# Side-chain replacements in a minibinder against a mitochondrial translocase subunit

The target was a mitochondrial import inner membrane translocase subunit from Agaricomycetes incertae sedis.

Target sequence: MDKFDEGTKKELGDFLEQEQAKARLQSSVHQYTDMCWTKCITGSVSTRFSRGEESCLVNCVDRFLDASLFIVNKLQSQRDASQ

Starting binder: MSVEEIFEMVEKYVKKLERVMKRLGVPPEIAEAIMEQIEELMKEYKAAKSERGALTALLLVDIMARGKIKYFRKKAKENGIEDEEEEEEEEEEN

All structures and effects of sequence changes described here were computed predictions, not measurements.

## Candidate 1

Replacing Q with H at position 37, in the binder's second helix, was strongly favored by the calculation. The starting binder had no reliable placement on the target, whereas this one docked with H37 against the target's loop residue R48 and hydrogen-bonded to it. An imidazole offers both a flat face and polar nitrogens, which plausibly suited it to arginine. This became the parent sequence.

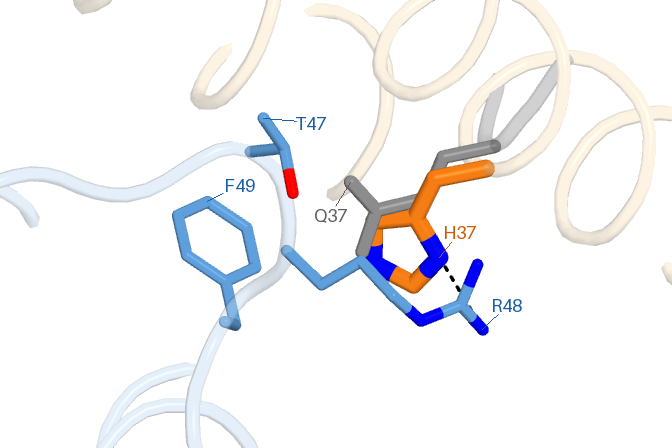
Q to H at binder position 37 beside target T47, R48 and F49, with the old side chain gray, the new one orange and target residues blue. Only one of the repeated predictions is pictured each time, with dashes for its possible hydrogen bonds; the description keeps to bonds found in a majority of the models.

## Candidate 2

Y to F at position 13, together with L to A at position 60, was heavily disfavored. In the parent, Y13 on the first helix lay against target H30, and L60 on the third against target L57 and V58. The candidate had no dependable docking. Shortening the leucine probably uncovered a hydrophobic patch, though the lost tyrosine hydroxyl could also have mattered.

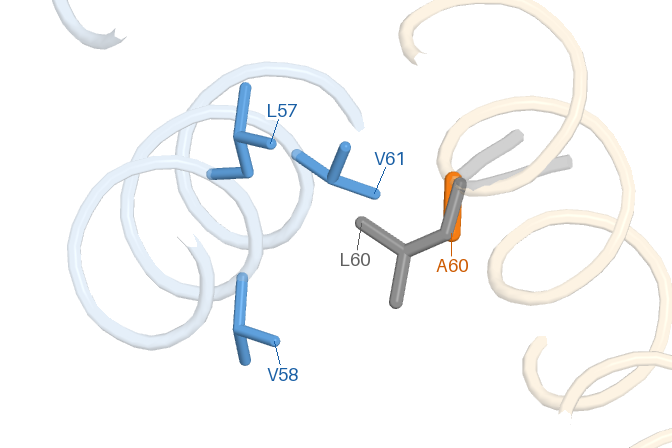
L to A at position 60, overlaid on the parent's pose, with target L57, V58 and V61.

## Candidate 3

The calculation was essentially indifferent to E to M at position 5 combined with I to V at position 34. On the first helix, methionine kept the glutamate's contact with target L25 and also reached K22. On the second, valine met target T47 as isoleucine had. Neither replacement was carried forward.

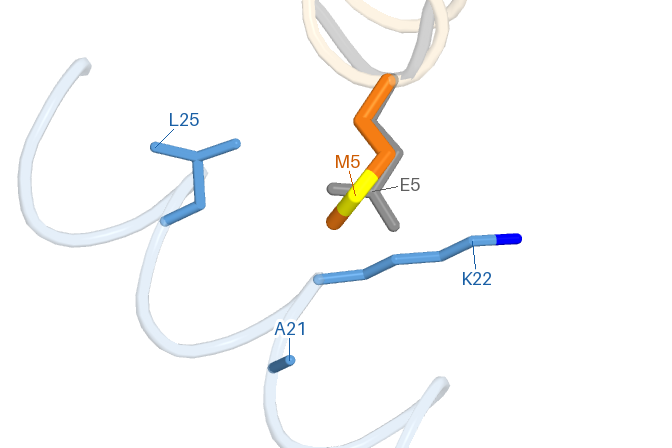
E to M at position 5, near target A21, K22 and L25.

## Candidate 4

L to K at position 59 was sharply disfavored. The binder's L59 had nestled against V61, F64 and L65 on a target helix, and with lysine no convincing complex formed. Burying a charged amine among those nonpolar side chains would be costly, which was the likely cause.

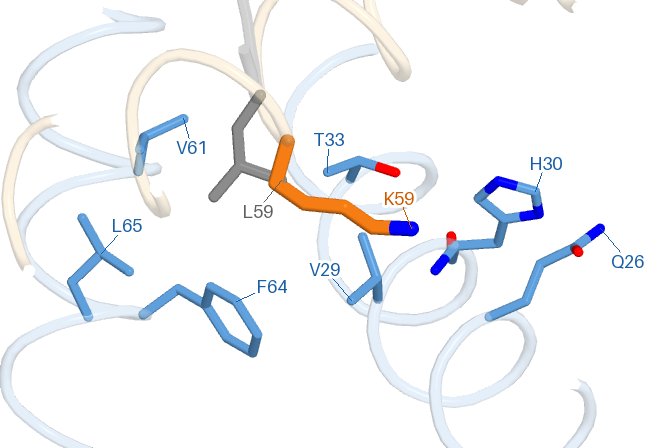
L to K at position 59, overlaid on the parent's pose, with target residues including V61, F64 and L65.

## Candidate 5

Three replacements, I to V at position 34, L to I at 55 and G to Y at 67, were strongly disfavored as a set, leaving the binding mode uncertain. The parent's I34 had touched target T47, L55 had rested on target L65, and G67 had only grazed target W37. Since V34 had been tolerated in candidate 3, suspicion fell on the third helix, where isoleucine altered the branching and tyrosine added much bulk.

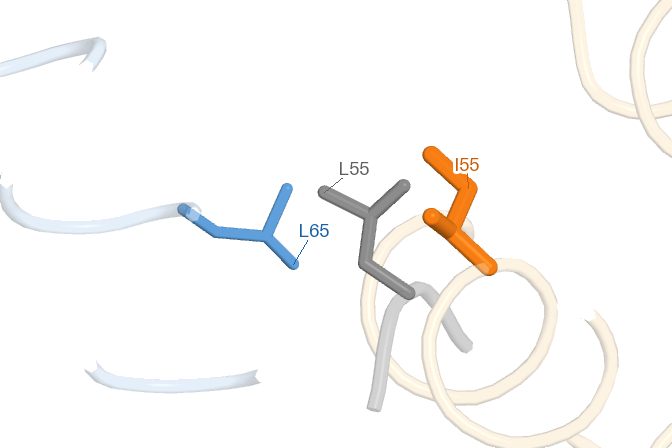
L to I at position 55, beside target L65.

## Candidate 6

The calculation heavily disfavored T to V at position 56, D to N at 62 and G to L at 67, and gave no trustworthy placement. In the parent, T56 had lain against target V61, and D62 had hydrogen-bonded to target H30 and T33. Leucine might have crowded target W37, as tyrosine might have before, but the lost hydroxyl and charge were also possible causes.

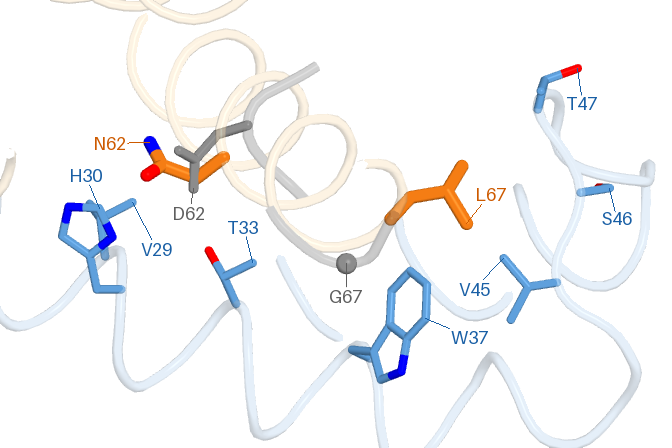
G to L at position 67 and D to N at 62, with target residues including H30, T33 and W37.

## Candidate 7

M to Q at position 9, T to V at 56 and L to M at 59 were together strongly disfavored. The binder's M9 had leaned on target Q26 and H30, T56 on target V61, and L59 on target V61, F64 and L65. With both the first and third helices altered, the loss of a defined complex could not be assigned to one replacement.

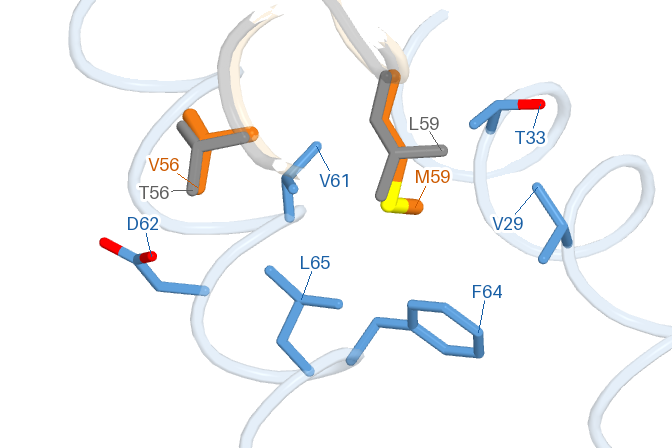
L to M at position 59 and T to V at 56, with target residues including V61, D62, F64 and L65.

## Candidate 8

On its own, E to M at position 5 was neither favored nor disfavored. Methionine again added target K22 to the existing contact with L25, so an extra contact did not necessarily mean a better design. The parent sequence stayed as it was.

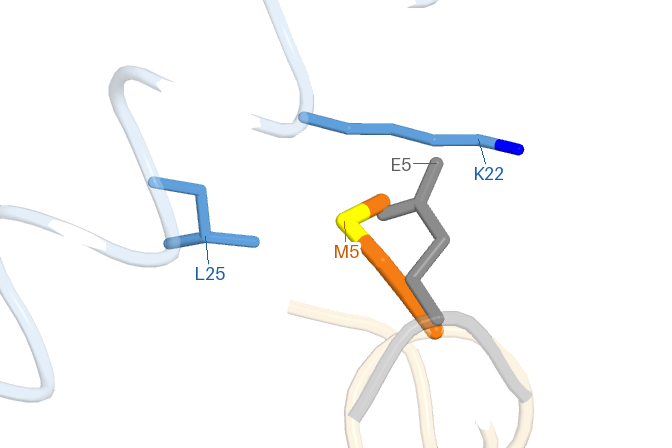
E to M at position 5, with target K22 and L25.

## Candidate 9

Pairing E to R at position 40 with L to I at 59 was disfavored by a wide margin, and the binder no longer docked reliably. Its E40 had formed a salt bridge with target R48, so arginine presumably turned attraction into repulsion. Isoleucine, branched close to the backbone, might also have fitted target V61, F64 and L65 less well than leucine.

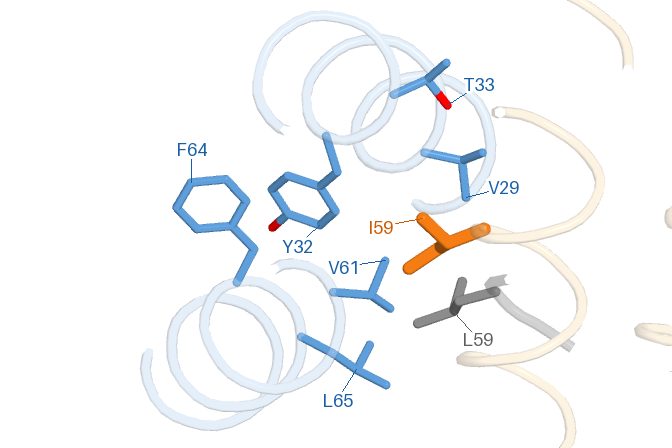
L to I at position 59, with target residues including V61, F64 and L65.

## Candidate 10

Y to Q at position 13 with M to F at 64 was favored by the calculation. Glutamine only brushed target Q26 and H30, where tyrosine had rested on H30. On the third helix, methionine had contacted only target F49, while phenylalanine spread across T47, R48 and F49. The binder's L41 also reached target F49, and its T56 gained contact with target V58 and a hydrogen bond to target D62. Better coverage of the loop seemed the likelier explanation, although neither replacement was tested alone. Both entered the parent sequence.

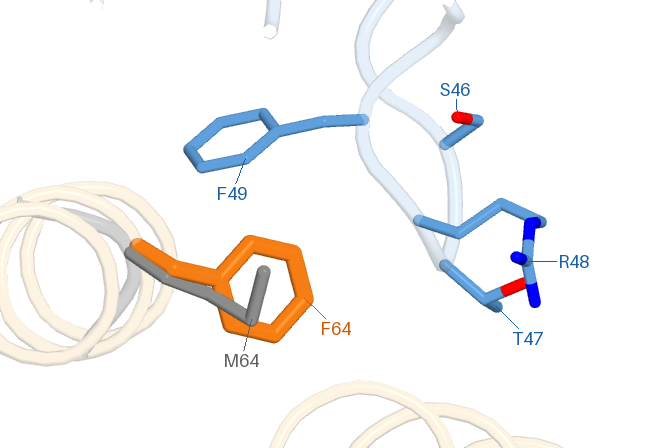
M to F at position 64, beside target S46, T47, R48 and F49.

## Candidate 11

F to H at position 64 with Y to H at 71 was strongly disfavored. The binder's H71 still met target V45, but its H64 kept only F49 of the loop residues that phenylalanine had covered. Binder L59 gained target V29, yet H37 lost a hydrogen bond to the backbone of target F49, and M1 and E5 lost target F64 and L25, respectively. Smaller, more polar rings apparently supported the interface less well.

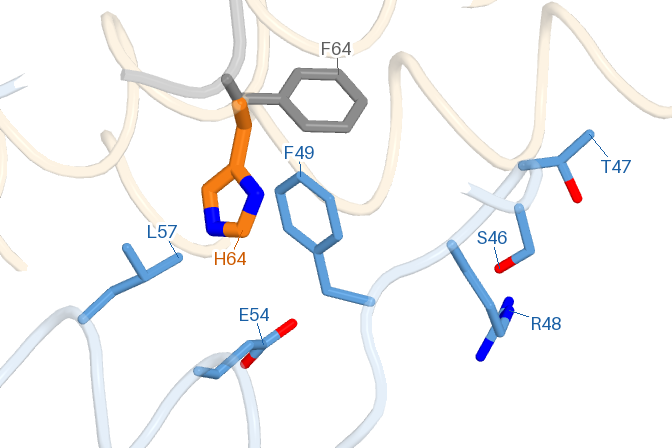
F to H at position 64, with target residues including T47, R48 and F49.

## Candidate 12

The calculation strongly disfavored I to F at position 30 with H to I at 37, finding no well-defined complex. The binder's I30 had been only just in contact with target T47, whereas H37 had lain against target R48 and F49 and bonded to the F49 backbone. An isoleucine side chain could not supply that hydrogen bond, a plausible cause, though the larger residue at 30 might have contributed.

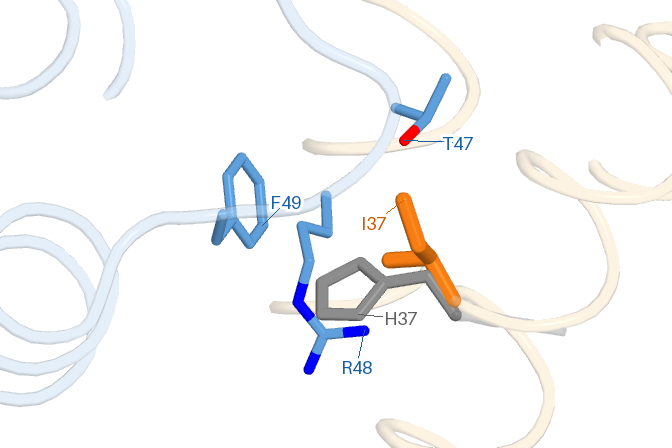
H to I at position 37, overlaid on the parent's pose, with target T47, R48 and F49.

## Candidate 13

Applied to the updated parent sequence, E to M at position 5 again made little difference. Methionine touched target K22 as well as L25, while the binder's D62 lost its hydrogen bond to target H30. The replacement was not kept.

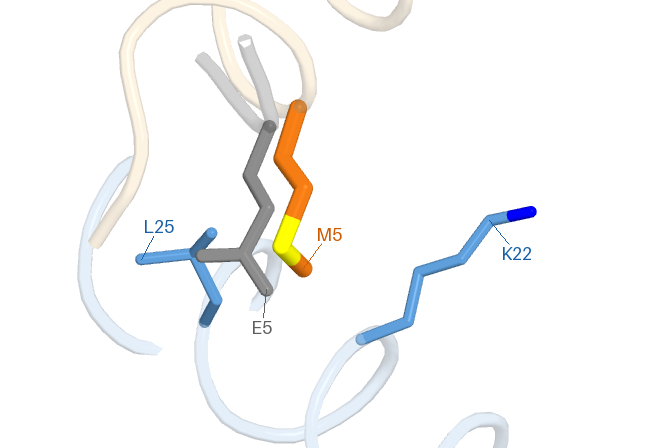
E to M at position 5, next to target K22 and L25.

## Candidate 14

H to R at position 37 and I to A at 63 were, in combination, heavily disfavored, with no reliable docking. Arginine removed the imidazole that had bonded to the backbone of target F49 and brought a positive charge near target R48. Alanine removed most of a third-helix side chain that had fitted against target T33, W37 and L57. Either could have accounted for the result.

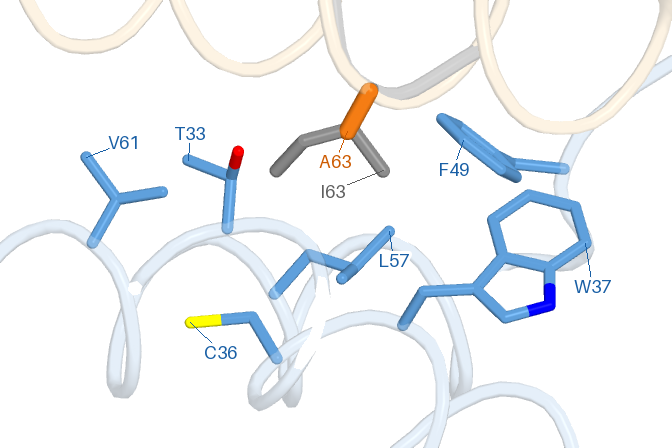
I to A at position 63, overlaid on the parent's pose, with target residues including T33, W37 and L57.

## Candidate 15

L to Y at position 55, L to M at 60 and I to S at 63 were strongly disfavored, and the placement became uncertain. In the parent, L55 had covered target L65, L60 had covered target E54, L57 and V58, and I63 had covered target T33, W37 and L57. Reshaping this nonpolar face of the third helix, including a small polar serine, probably spoiled the fit.

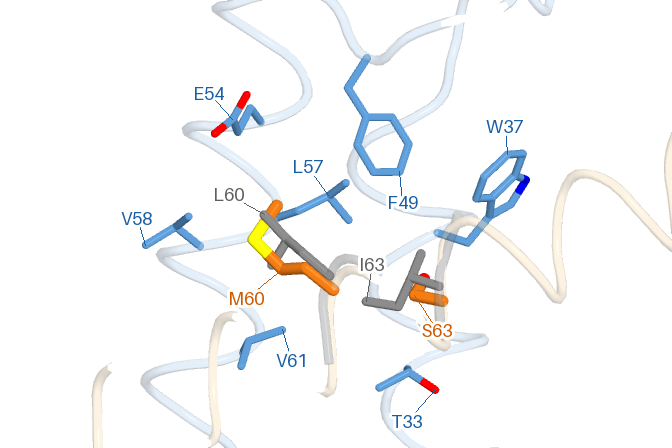
L to M at position 60 and I to S at 63, overlaid on the parent's pose, with target residues including W37, L57 and V58.

## Candidate 16

Q to L at position 13 with L to F at 60 was disfavored by a large margin. Binder L13 made no consistent target contact, where glutamine had grazed Q26 and H30. Binder F60 kept the leucine's contacts and added target F49, but L41 lost F49, and T56 lost target V58 and D62. Hydrogen bonds did appear from binder D62 to target T33 and from binder R66 to target H30. The larger ring may have displaced its neighbors, although its effect was not isolated.

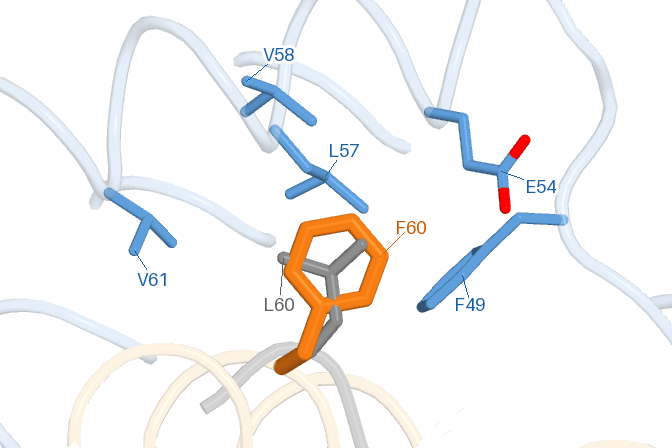
L to F at position 60, with target F49, E54, L57, V58 and V61.

## Candidate 17

The calculation favored the combination of E to M at position 5, I to V at 34 and D to I at 62. Binder M5 and V34 kept the existing contacts with target L25 and T47. Binder I62 exchanged the aspartate's hydrogen bond to target H30 for a nonpolar contact with T33, and L60 reached target V61. Binder R66 bonded to the side chain of target H30 instead of its backbone and T33, while T56 lost its bond to target D62.

Because the first two replacements had been neutral on an earlier parent, I62 was the likeliest contributor, perhaps by taking a charge out of the interface, but it was never tested alone. All three entered the parent sequence.

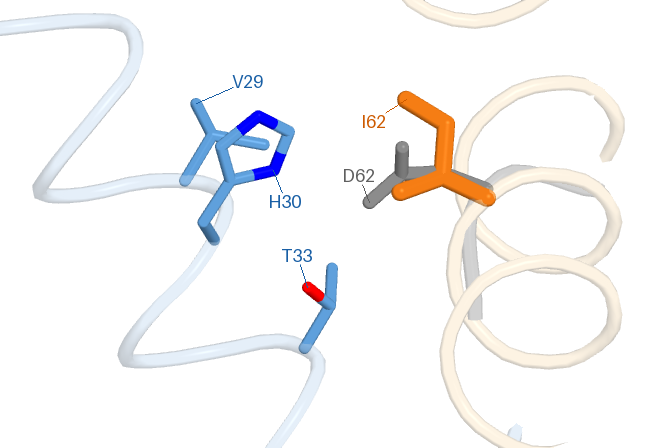
D to I at position 62, beside target V29, H30 and T33.

## Candidate 18

K to M at position 68, on the third helix, left the calculation's assessment about the same. Methionine preserved the contact with target V45 but lost the lysine's hydrogen bond to the backbone of target S46, suggesting that this bond was dispensable. Lysine was retained.

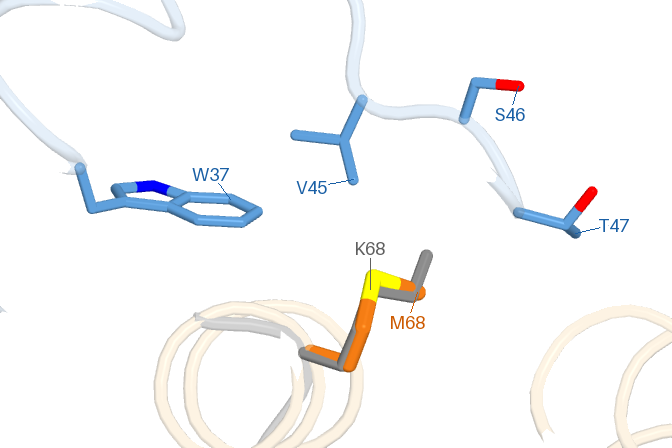
K to M at position 68, with target W37, V45, S46 and T47.

## What the predictions favored

Candidate 17 was the best overall, strongly favored over the start and with a confidently predicted interface. It carried the replacements M5, Q13, V34, H37, I62 and F64.

Final binder: MSVEMIFEMVEKQVKKLERVMKRLGVPPEIAEAVMEHIEELMKEYKAAKSERGALTALLLVIIFARGKIKYFRKKAKENGIEDEEEEEEEEEEN

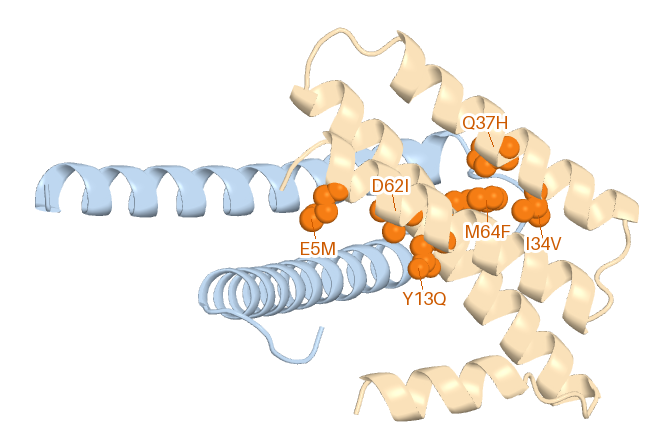
The final complex, with the target pale blue, the binder pale orange and side chains that differ from the start as orange spheres.

Along the target's helices, the predictions favored an aliphatic face on the binder's third helix. Binder L55 and L59 covered target L65, with L59 also meeting V61 and F64. Binder L60 lay over target L57, V58 and V61, I63 against T33, W37 and L57, and I62 against T33. The binder's M1, M5 and M9 extended the interface toward target L25, V29 and H30.

At the target's T47 to F49 loop, the favored designs used rings: histidine at binder position 37, able to hydrogen-bond, and phenylalanine at 64. Complementary charges accompanied these contacts, with binder E40 opposite target R48, E8 opposite K22, R52 opposite D62 and D66, and R66 and K70 opposite D34. Most of those pairs were never varied.

The clearest thing to avoid was lysine at binder position 59. The predictions also went against combinations that put arginine near target R48, shrank position 60 or 63, enlarged G67, or replaced H37, F64 or the third-helix leucines, although individual blame remained uncertain. Positions 5, 34 and 68 tolerated the nonpolar replacements tried there.